# Nanobody substitutions against a YlxR family protein

The target is a YlxR family protein from a Clostridiaceae bacterium: MCVACKTRKDKSELLRVVLMPDGRTEIDPSGKMPGRGAYVCKDDKCIAQALKANQLQRGLKTQVDADTMDRLKSIEITEEQR

The starting nanobody, numbered sequentially along its chain as the target is: QVQLQESGGGLVQAGGSLRLSCAASGTTLSSNRTGWYRQAPGKEREFVATIIPDGTIYYADSVKGRFTISRDNAKNTVYLQMNSLKPEDTAVYYCAVAVYERGPKYKLTLYWGQGTQVTVSS

In silico complex, binder last:
Amino acid sequence: MCVACKTRKDKSELLRVVLMPDGRTEIDPSGKMPGRGAYVCKDDKCIAQALKANQLQRGLKTQVDADTMDRLKSIEITEEQR
Amino acid sequence: QVQLQESGGGLVQAGGSLRLSCAASGTTLSSNRTGWYRQAPGKEREFVATIIPDGTIYYADSVKGRFTISRDNAKNTVYLQMNSLKPEDTAVYYCAVAVYERGPKYKLTLYWGQGTQVTVSS
Repeated sequence: MCVACKTRKDKSELLRVVLMPDGRTEIDPSGKMPGRGAYVCKDDKCIAQALKANQLQRGLKTQVDADTMDRLKSIEITEEQR
Repeated sequence: QVQLQESGGGLVQAGGSLRLSCAASGTTLSSNRTGWYRQAPGKEREFVATIIPDGTIYYADSVKGRFTISRDNAKNTVYLQMNSLKPEDTAVYYCAVAVYERGPKYKLTLYWGQGTQVTVSS
């Protein structure tokens, strides 16, 4: 479920931010990395809303690293498979 | 263009060992989060291990203590040493790298190799 628009979507339409076991936050395009995840649509409006309203921080129950926040402000996600 | 080539898979008896290699071109593995995933027939691809640029390593609980990820920066290669193999480790193993590319927006691209088959017989 997207933390911003509260819509349930396929995992391929969602960006995952993960709280790793050691307390770091990472952007996880695989969706499979270990840790607590928060999800937001791969859409500029949802990402901007989530950043403005601290919705990722609430979903993760922790602060999001400044570097991760900066990347999210203008992120574009793609996946290349063979 | 980023290319990943896995090698080292094969058939091994339970309790045995294999070492997988993933050689990369078109990107520097030491600067990017690199990892191993696996997919058994009829199952979703699952996380196995990852190493991030500063050398910090994460493992799936199912492989902790048996598998070791490592990176050789000079060879631009990541390895997965698999010991005490079990039949449930049977899968196609994929190398993956998450690459940040600069531009007007940060572009994060997840690249996958073609996979290498690991078969563990009882």

All structures and outcomes here are computed predictions, and real binding may differ.

## Arg33 to Glu, Ile52 to Met, Ile57 to Thr, Ala98 to Asp

In CDR1, Arg33 formed a salt bridge with target Glu26, hydrogen-bonded to the target's Ile27 backbone and lay against its Met33. In CDR2, Ile52 touched target Arg24 and Ile57 had no stable partner, while Ala98 in CDR3 grazed target Pro29.

The mutant ranked far worse than its parent, the starting design, and could not be placed reliably on the target. The new carboxylates may have been repelled by target Glu26, though no substitution was isolated.

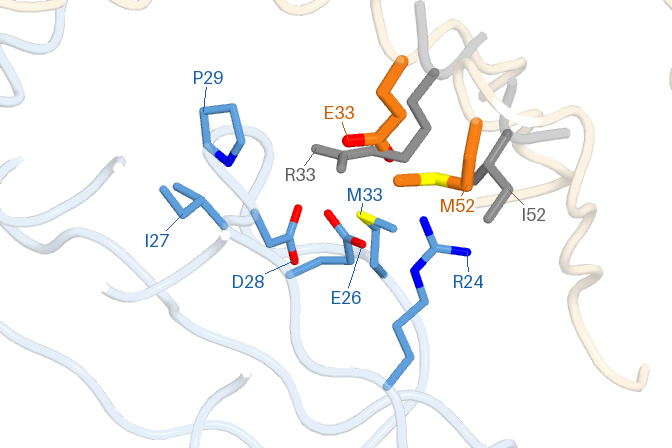
Arg33 to Glu and Ile52 to Met near target Arg24, Glu26 and Met33, with old side chains gray, new ones orange and target residues blue. Only one of the repeated predictions is pictured each time, with dashes for its possible hydrogen bonds; the discussion ignores those that don't recur across predictions.

## Lys105 to Arg

Lys105 in CDR3 formed a salt bridge with target Asp44. The mutant ranked level with the parent, which was retained. Arginine kept the bridge and added a hydrogen bond to the backbone of target Ile75, suggesting that either positive side chain served here.

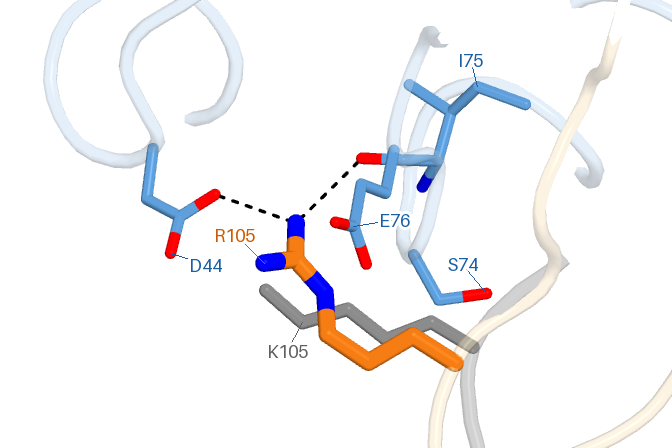
Lys105 to Arg beside target Asp44 and Ile75.

## Ser31 to Asp, Arg33 to Asp, Val99 to Ile, Lys105 to Arg

Ser31 and Val99 had no lasting contacts, whereas Arg33 and Lys105 paired with target Glu26 and Asp44, respectively. Predicted binding weakened sharply, and the binding mode became uncertain. Arg105 had been harmless alone, so a likelier culprit was Asp33, which again put an acid opposite target Glu26.

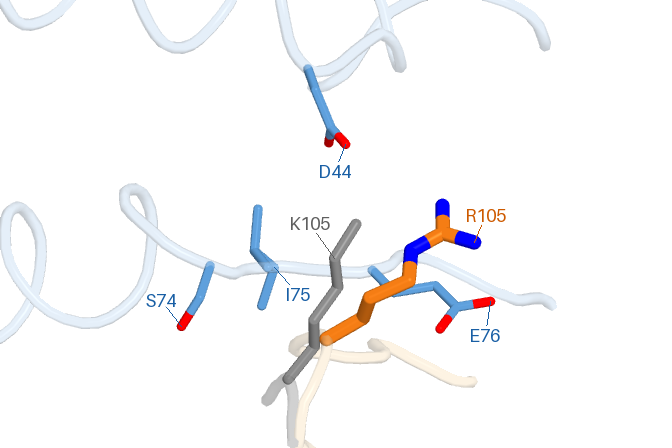
Lys105 to Arg near target Asp44, with the mutant overlaid on the parent's pose.

## Arg33 to Asn, Asp54 to Gly, Tyr100 to Pro

Arg33 paired with target Glu26, Asp54 in CDR2 paired with target Arg24, and Tyr100 in CDR3 rested on target Arg71 and Ile75. By the model, this mutant was much less likely to bind, and it had no dependable pose. Two salt bridges and an aromatic ring were removed together, and proline restricts a loop's backbone, so the loss could not be assigned to one substitution.

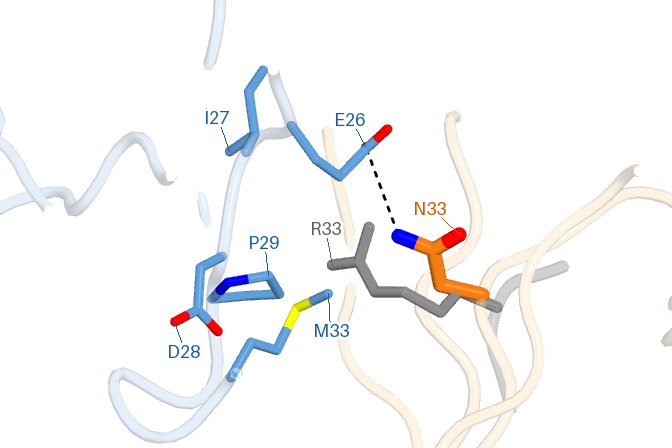
Arg33 to Asn near target Glu26, Ile27 and Met33.

## Thr109 to Arg

Thr109 in CDR3 lay against target Glu80. The mutant ranked worse, with no clear placement on the target. Arginine beside a glutamate might have seemed favorable, and the contacts did not explain the decline.

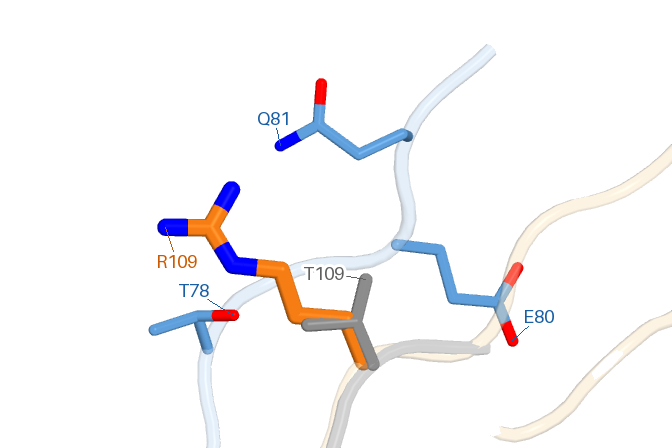
Thr109 to Arg near target Thr78 and Glu80.

## Tyr106 to Met

Tyr106 in CDR3 made backbone-to-backbone hydrogen bonds with target Ser74 and Glu76. Predicted binding was essentially unchanged, and the parent stayed. Methionine preserved the same bonds, so the tyrosine ring had probably contributed little.

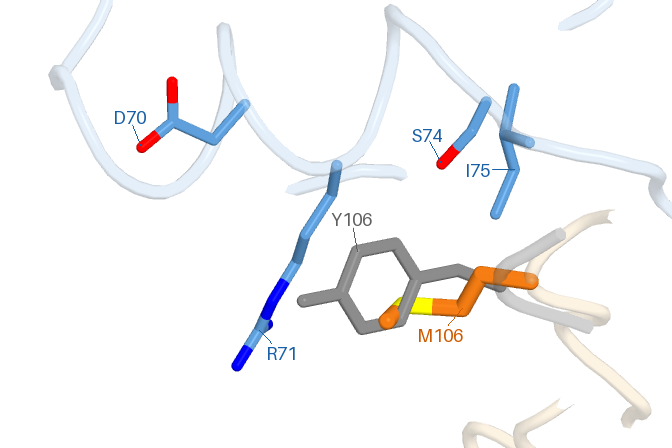
Tyr106 to Met near target Arg71, Ser74 and Ile75.

## Ala98 to Tyr, Tyr106 to Met, Leu110 to Tyr

Ala98 skimmed target Pro29, and Tyr106 bonded through its backbone. Leu110 in CDR3 contacted target Pro29, Ser30 and Glu79 and made backbone hydrogen bonds with the target's Thr78 and Glu80.

The combination was predicted to weaken binding and gave no reliable complex. Since Met106 alone had been neutral, one or both new tyrosines may have crowded the surface around target Pro29.

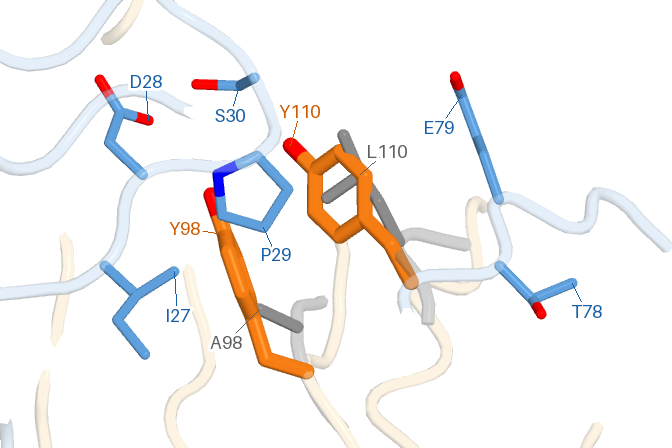
Leu110 to Tyr and Ala98 to Tyr around target Pro29 and Ser30.

## Tyr111 to Asp

Tyr111 in CDR3 leaned on target Glu80. The ranking hardly moved, and the substitution was not kept. Aspartate still touched target Glu80 despite their like charges, suggesting a peripheral contact that did not need a ring.

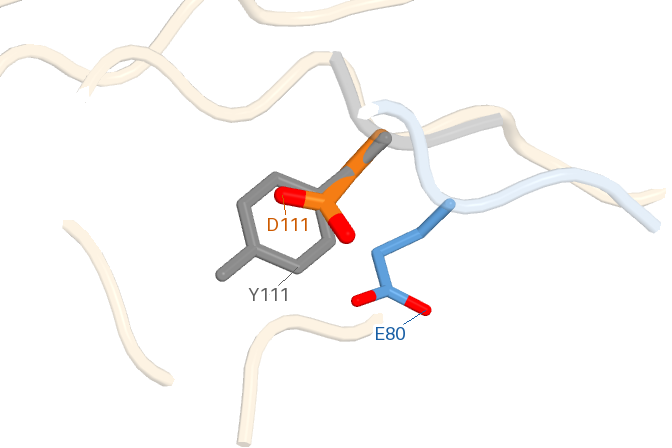
Tyr111 to Asp beside target Glu80.

## Leu108 to His

Leu108 in CDR3 nestled against target Ile27, Pro29 and Ile77, while its backbone hydrogen-bonded to the target's Glu76 and Thr78. This single substitution ranked far worse and left the pose unresolved. A polar, rigid imidazole probably fitted the hydrophobic patch poorly and may have disturbed the backbone pairing too.

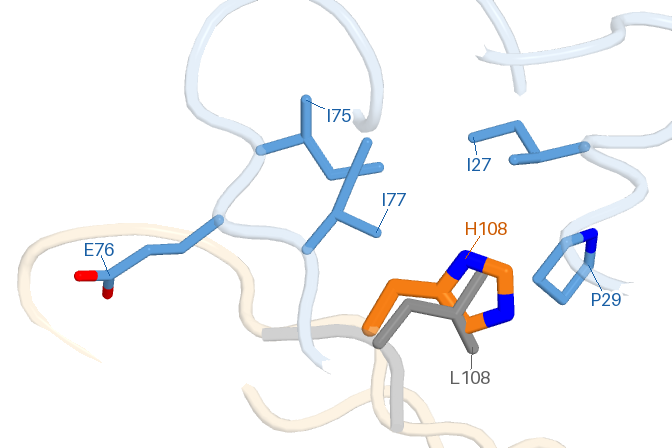
Leu108 to His among target Ile27, Pro29 and Ile77.

## Arg33 to Met, Ala98 to Met, Leu110 to Met

Arg33 held its salt bridge to target Glu26, Ala98 brushed target Pro29, and Leu110 covered target Pro29 and Ser30. The mutant was about as likely to bind as the parent, by the model, and did not replace it.

The binder's Met33 lay against target Glu26 and Met33, and Met98 reached target Glu26 and Pro29. Met110 stayed on target Pro29 and Ser30, with its backbone bonding shifted to target Gln81. The salt bridge thus appeared dispensable, perhaps because new packing compensated.

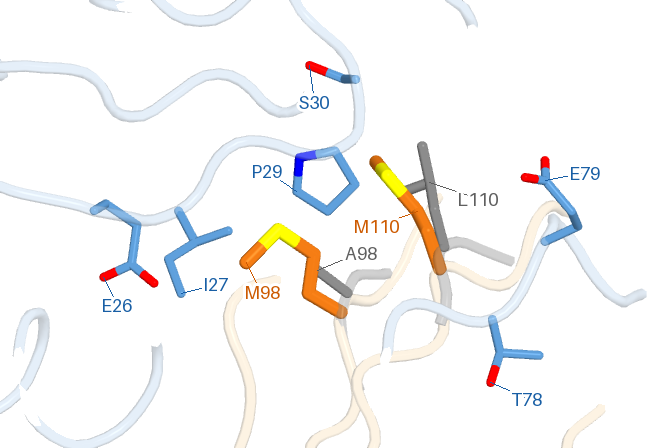
Leu110 to Met and Ala98 to Met near target Glu26, Pro29 and Ser30.

## Tyr106 to Trp

Tyr106 engaged target Ser74 and Glu76 through its backbone only. Tryptophan was predicted to strengthen binding, and this mutant became the parent. Trp106 kept the backbone bonds and added packing against target Arg71 and Ile75. The larger indole probably covered nonpolar surface that tyrosine and methionine had not engaged.

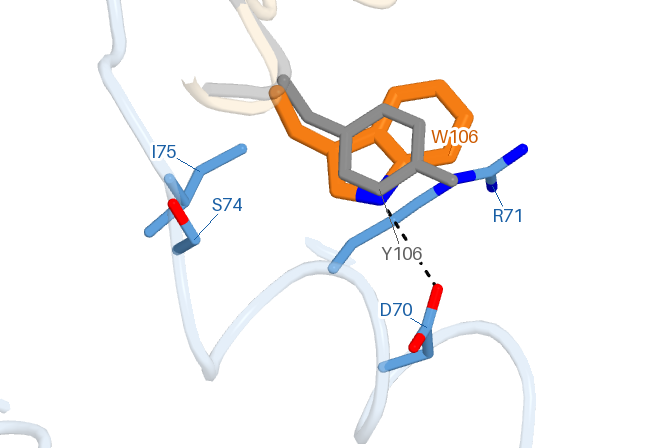
Tyr106 to Trp beside target Arg71 and Ile75.

## Thr56 to Glu, Tyr100 to Gln, Trp106 to Tyr, Thr109 to His

Thr56 in CDR2 grazed target Asp22 and Arg24, and Thr109 touched target Thr78 and Glu80. Tyr100 and Trp106 both rested on target Arg71, with Trp106 also covering target Ile75.

The mutant ranked far below the parent and lacked a trustworthy pose. Reverting Trp106 presumably gave back the earlier gain, and losing the Tyr100 ring or bringing Glu56 near target Asp22 may have added to the cost.

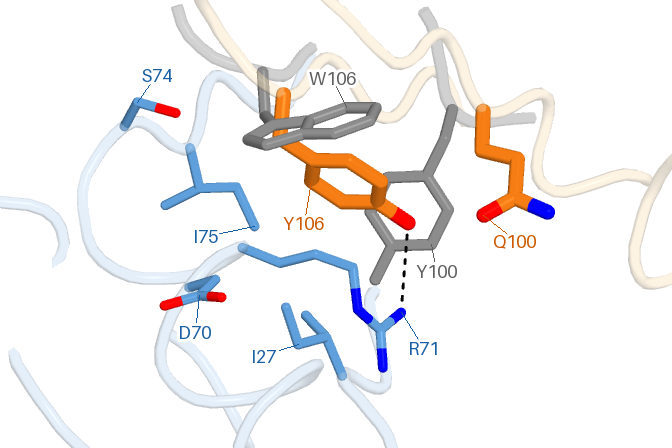
Trp106 to Tyr and Tyr100 to Gln near target Arg71 and Ile75.

## Lys105 to Arg in the Trp106 parent

Lys105 now touched target Ser74 and Ile75 as well as pairing with target Asp44. The substitution left predicted binding about the same and was not adopted. Arginine kept the salt bridge and hydrogen-bonded to the backbones of target Ser74 and Ile75, but the extra bonds brought no evident benefit.

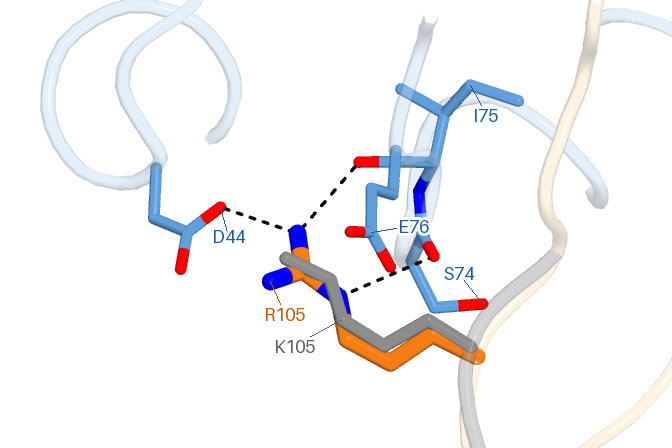
Lys105 to Arg with target Asp44, Ser74 and Ile75.

## Ile52 to Leu, Leu108 to Tyr, Tyr111 to Arg

Ile52 contacted target Arg24, Leu108 sat on target Ile27 and Pro29, and Tyr111 only just reached target Glu80. The model judged the mutant much less likely to bind and found no convincing pose. Like histidine, tyrosine may have been the wrong shape for position 108, although the other substitutions could also have contributed.

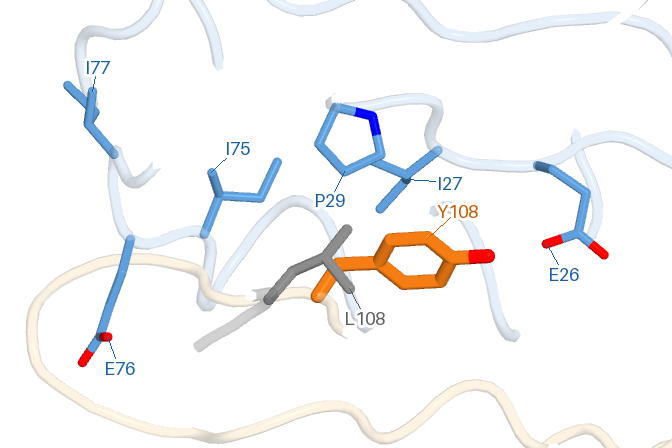
Leu108 to Tyr near target Ile27, Pro29 and Ile77.

## Ile52 to Phe, Thr56 to Val, Lys105 to Arg

Ile52 lay against target Arg24, Thr56 had faint contact with target Asp22 and Arg24, and Lys105 paired with target Asp44. This mutant ranked better, and all three substitutions passed into the new parent.

Phe52 spread across target Arg24, Glu26 and Met33, and Val56 settled against target Arg24. Arg105 made the same salt bridge and hydrogen bonds as before. Because it had been neutral alone, the gain probably came from fuller nonpolar packing by one or both CDR2 substitutions.

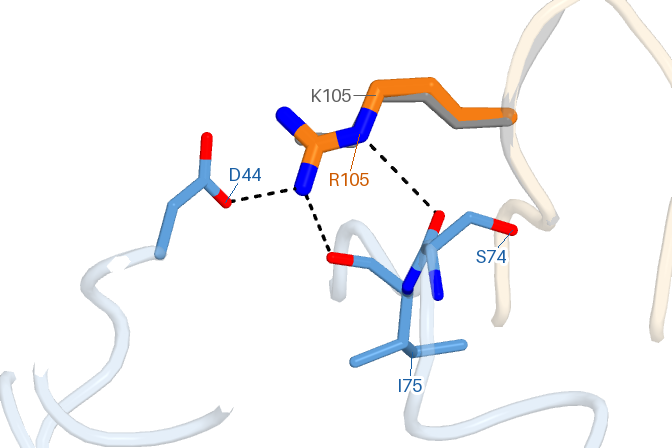
Lys105 to Arg next to target Asp44, Ser74 and Ile75.

## Trp106 to Glu, Thr109 to Lys, Leu110 to Trp

Trp106 covered target Arg71 and Ile75 and now also hydrogen-bonded to target Asp70. Thr109 grazed target Thr78, and Leu110 lay on target Pro29 and Ser30.

A large drop in predicted binding followed, with no well-defined complex. Each substitution was suspect: Glu106 traded the indole for an acid near target Asp70, Lys109 resembled the unfavorable Arg109, and Trp110 was bulky.

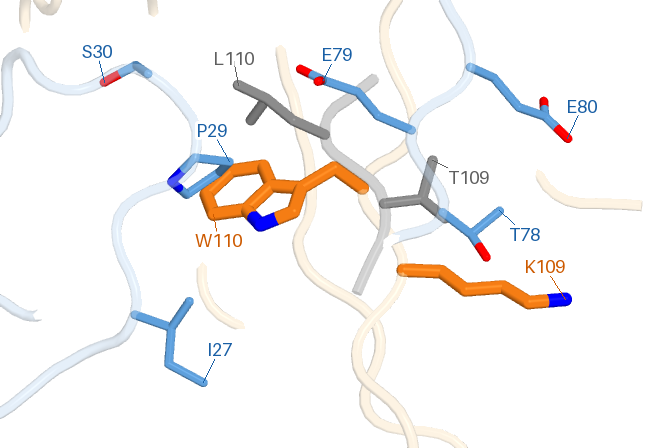
Leu110 to Trp and Thr109 to Lys near target Pro29, Ser30 and Thr78.

## Tyr111 to Arg

Tyr111 had no persistent target contact in this parent. The mutant ranked far worse. Arg111 made only a glancing contact with target Gln81, which did not explain so large a loss. Aspartate had been tolerated here in an earlier parent, so positive charge may have mattered.

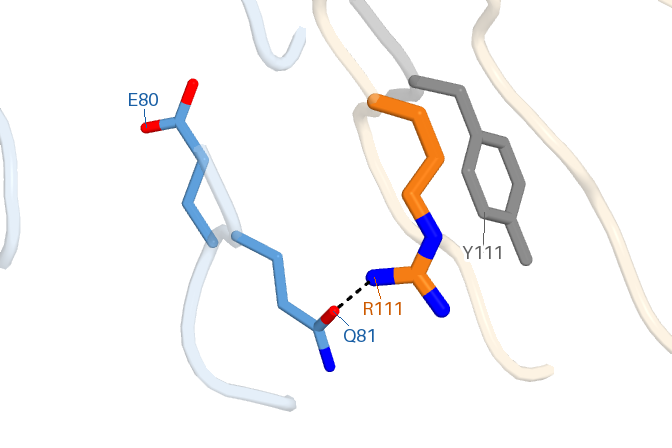
Tyr111 to Arg near target Glu80 and Gln81.

## Arg33 to Asn, Tyr58 to Phe, Ala98 to Ile, Tyr100 to Phe

Arg33 still paired with target Glu26. Tyr58 in CDR2 lay along target Met20, Pro21 and Asp22 and hydrogen-bonded to the last of these. Ala98 had no stable contact, and Tyr100 touched target Arg71.

By the model, the mutant was more likely to bind, and it became the parent. Asn33 hydrogen-bonded to target Glu26, and Phe58 kept its packing without the hydroxyl. Ile98 reached target Pro29, while Phe100 contacted target Ile27, Arg71 and Ile75. Elsewhere, Arg105 lost its bond to target Ser74 and Leu108 lost contact with target Ile27. Added hydrophobic packing plausibly outweighed these losses and that of the salt bridge, but no substitution could be credited alone.

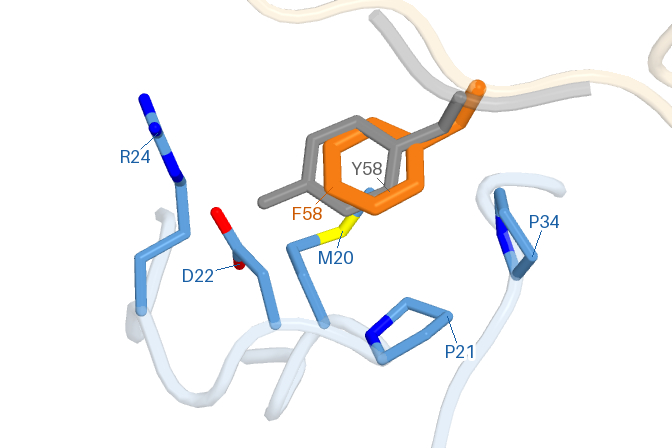
Tyr58 to Phe beside target Met20, Pro21 and Asp22.

## Phe52 to Tyr, Leu110 to His, Tyr111 to Phe

Phe52 contacted target Met20, Arg24, Glu26 and Met33, Leu110 covered target Pro29 and Ser30, and Tyr111 had no regular partner. The substitutions were predicted to weaken binding greatly, and the parent was retained.

Tyr52 lost contact with target Glu26 and Met33, His110 kept leucine's partners, and Phe111 found none. Leu108 regained target Ile27, while framework Tyr37 stopped packing against target Lys32. Added polarity at 52 or 110 may have spoiled the nonpolar fit.

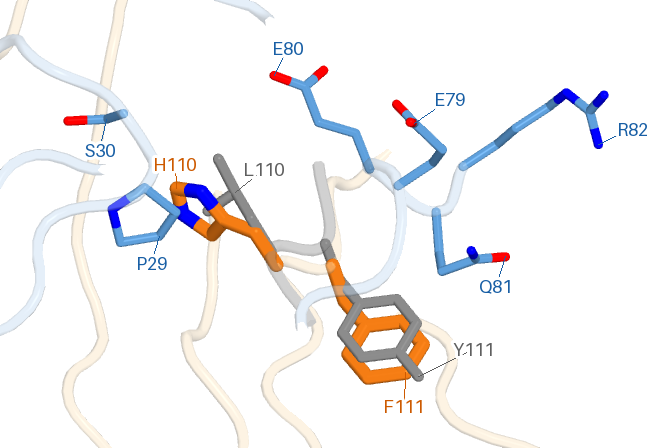
Leu110 to His and Tyr111 to Phe near target Pro29, Ser30 and Glu80.

## The resulting design

The best design carried Asn33, Phe52, Val56, Phe58, Ile98, Phe100, Arg105 and Trp106. It ranked far better than the start, with a confidently predicted interface.

Its sequence: QVQLQESGGGLVQAGGSLRLSCAASGTTLSSNNTGWYRQAPGKEREFVATIFPDGVIFYADSVKGRFTISRDNAKNTVYLQMNSLKPEDTAVYYCAVIVFERGPRWKLTLYWGQGTQVTVSS

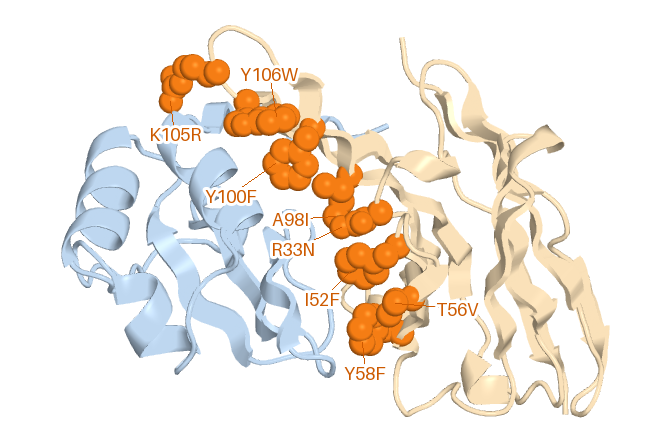
The final complex, with the target pale blue, the binder pale orange and the substituted side chains as orange spheres.

## What the target wants from a binder

The predictions favored a CDR3 whose backbone paired with target Ser74, Glu76 and Thr78, flanked by hydrophobic side chains. The clearest preferences were Trp106, over target Arg71 and Ile75, and Leu108, by target Pro29. Ile98 and Phe100 extended this packing in the best design, and position 110 accepted leucine or methionine.

In CDR2, the favored combination was Phe52, Val56 and Phe58, covering the surface around target Met20 and Arg24. Asp54 paired with target Arg24, and either lysine or arginine at 105 paired with target Asp44. Framework Tyr37, Glu44 and Phe47 met the target stretch from Ser30 to Pro34, but were never varied. Position 33 accommodated arginine or, alongside other substitutions, methionine or asparagine.

The predictions argued most directly against histidine at 108 and arginine at 109 or 111. On the less certain evidence of combined substitutions, they also disfavored acids at 33, tyrosine at 52 or 108, and aromatic rings at 110.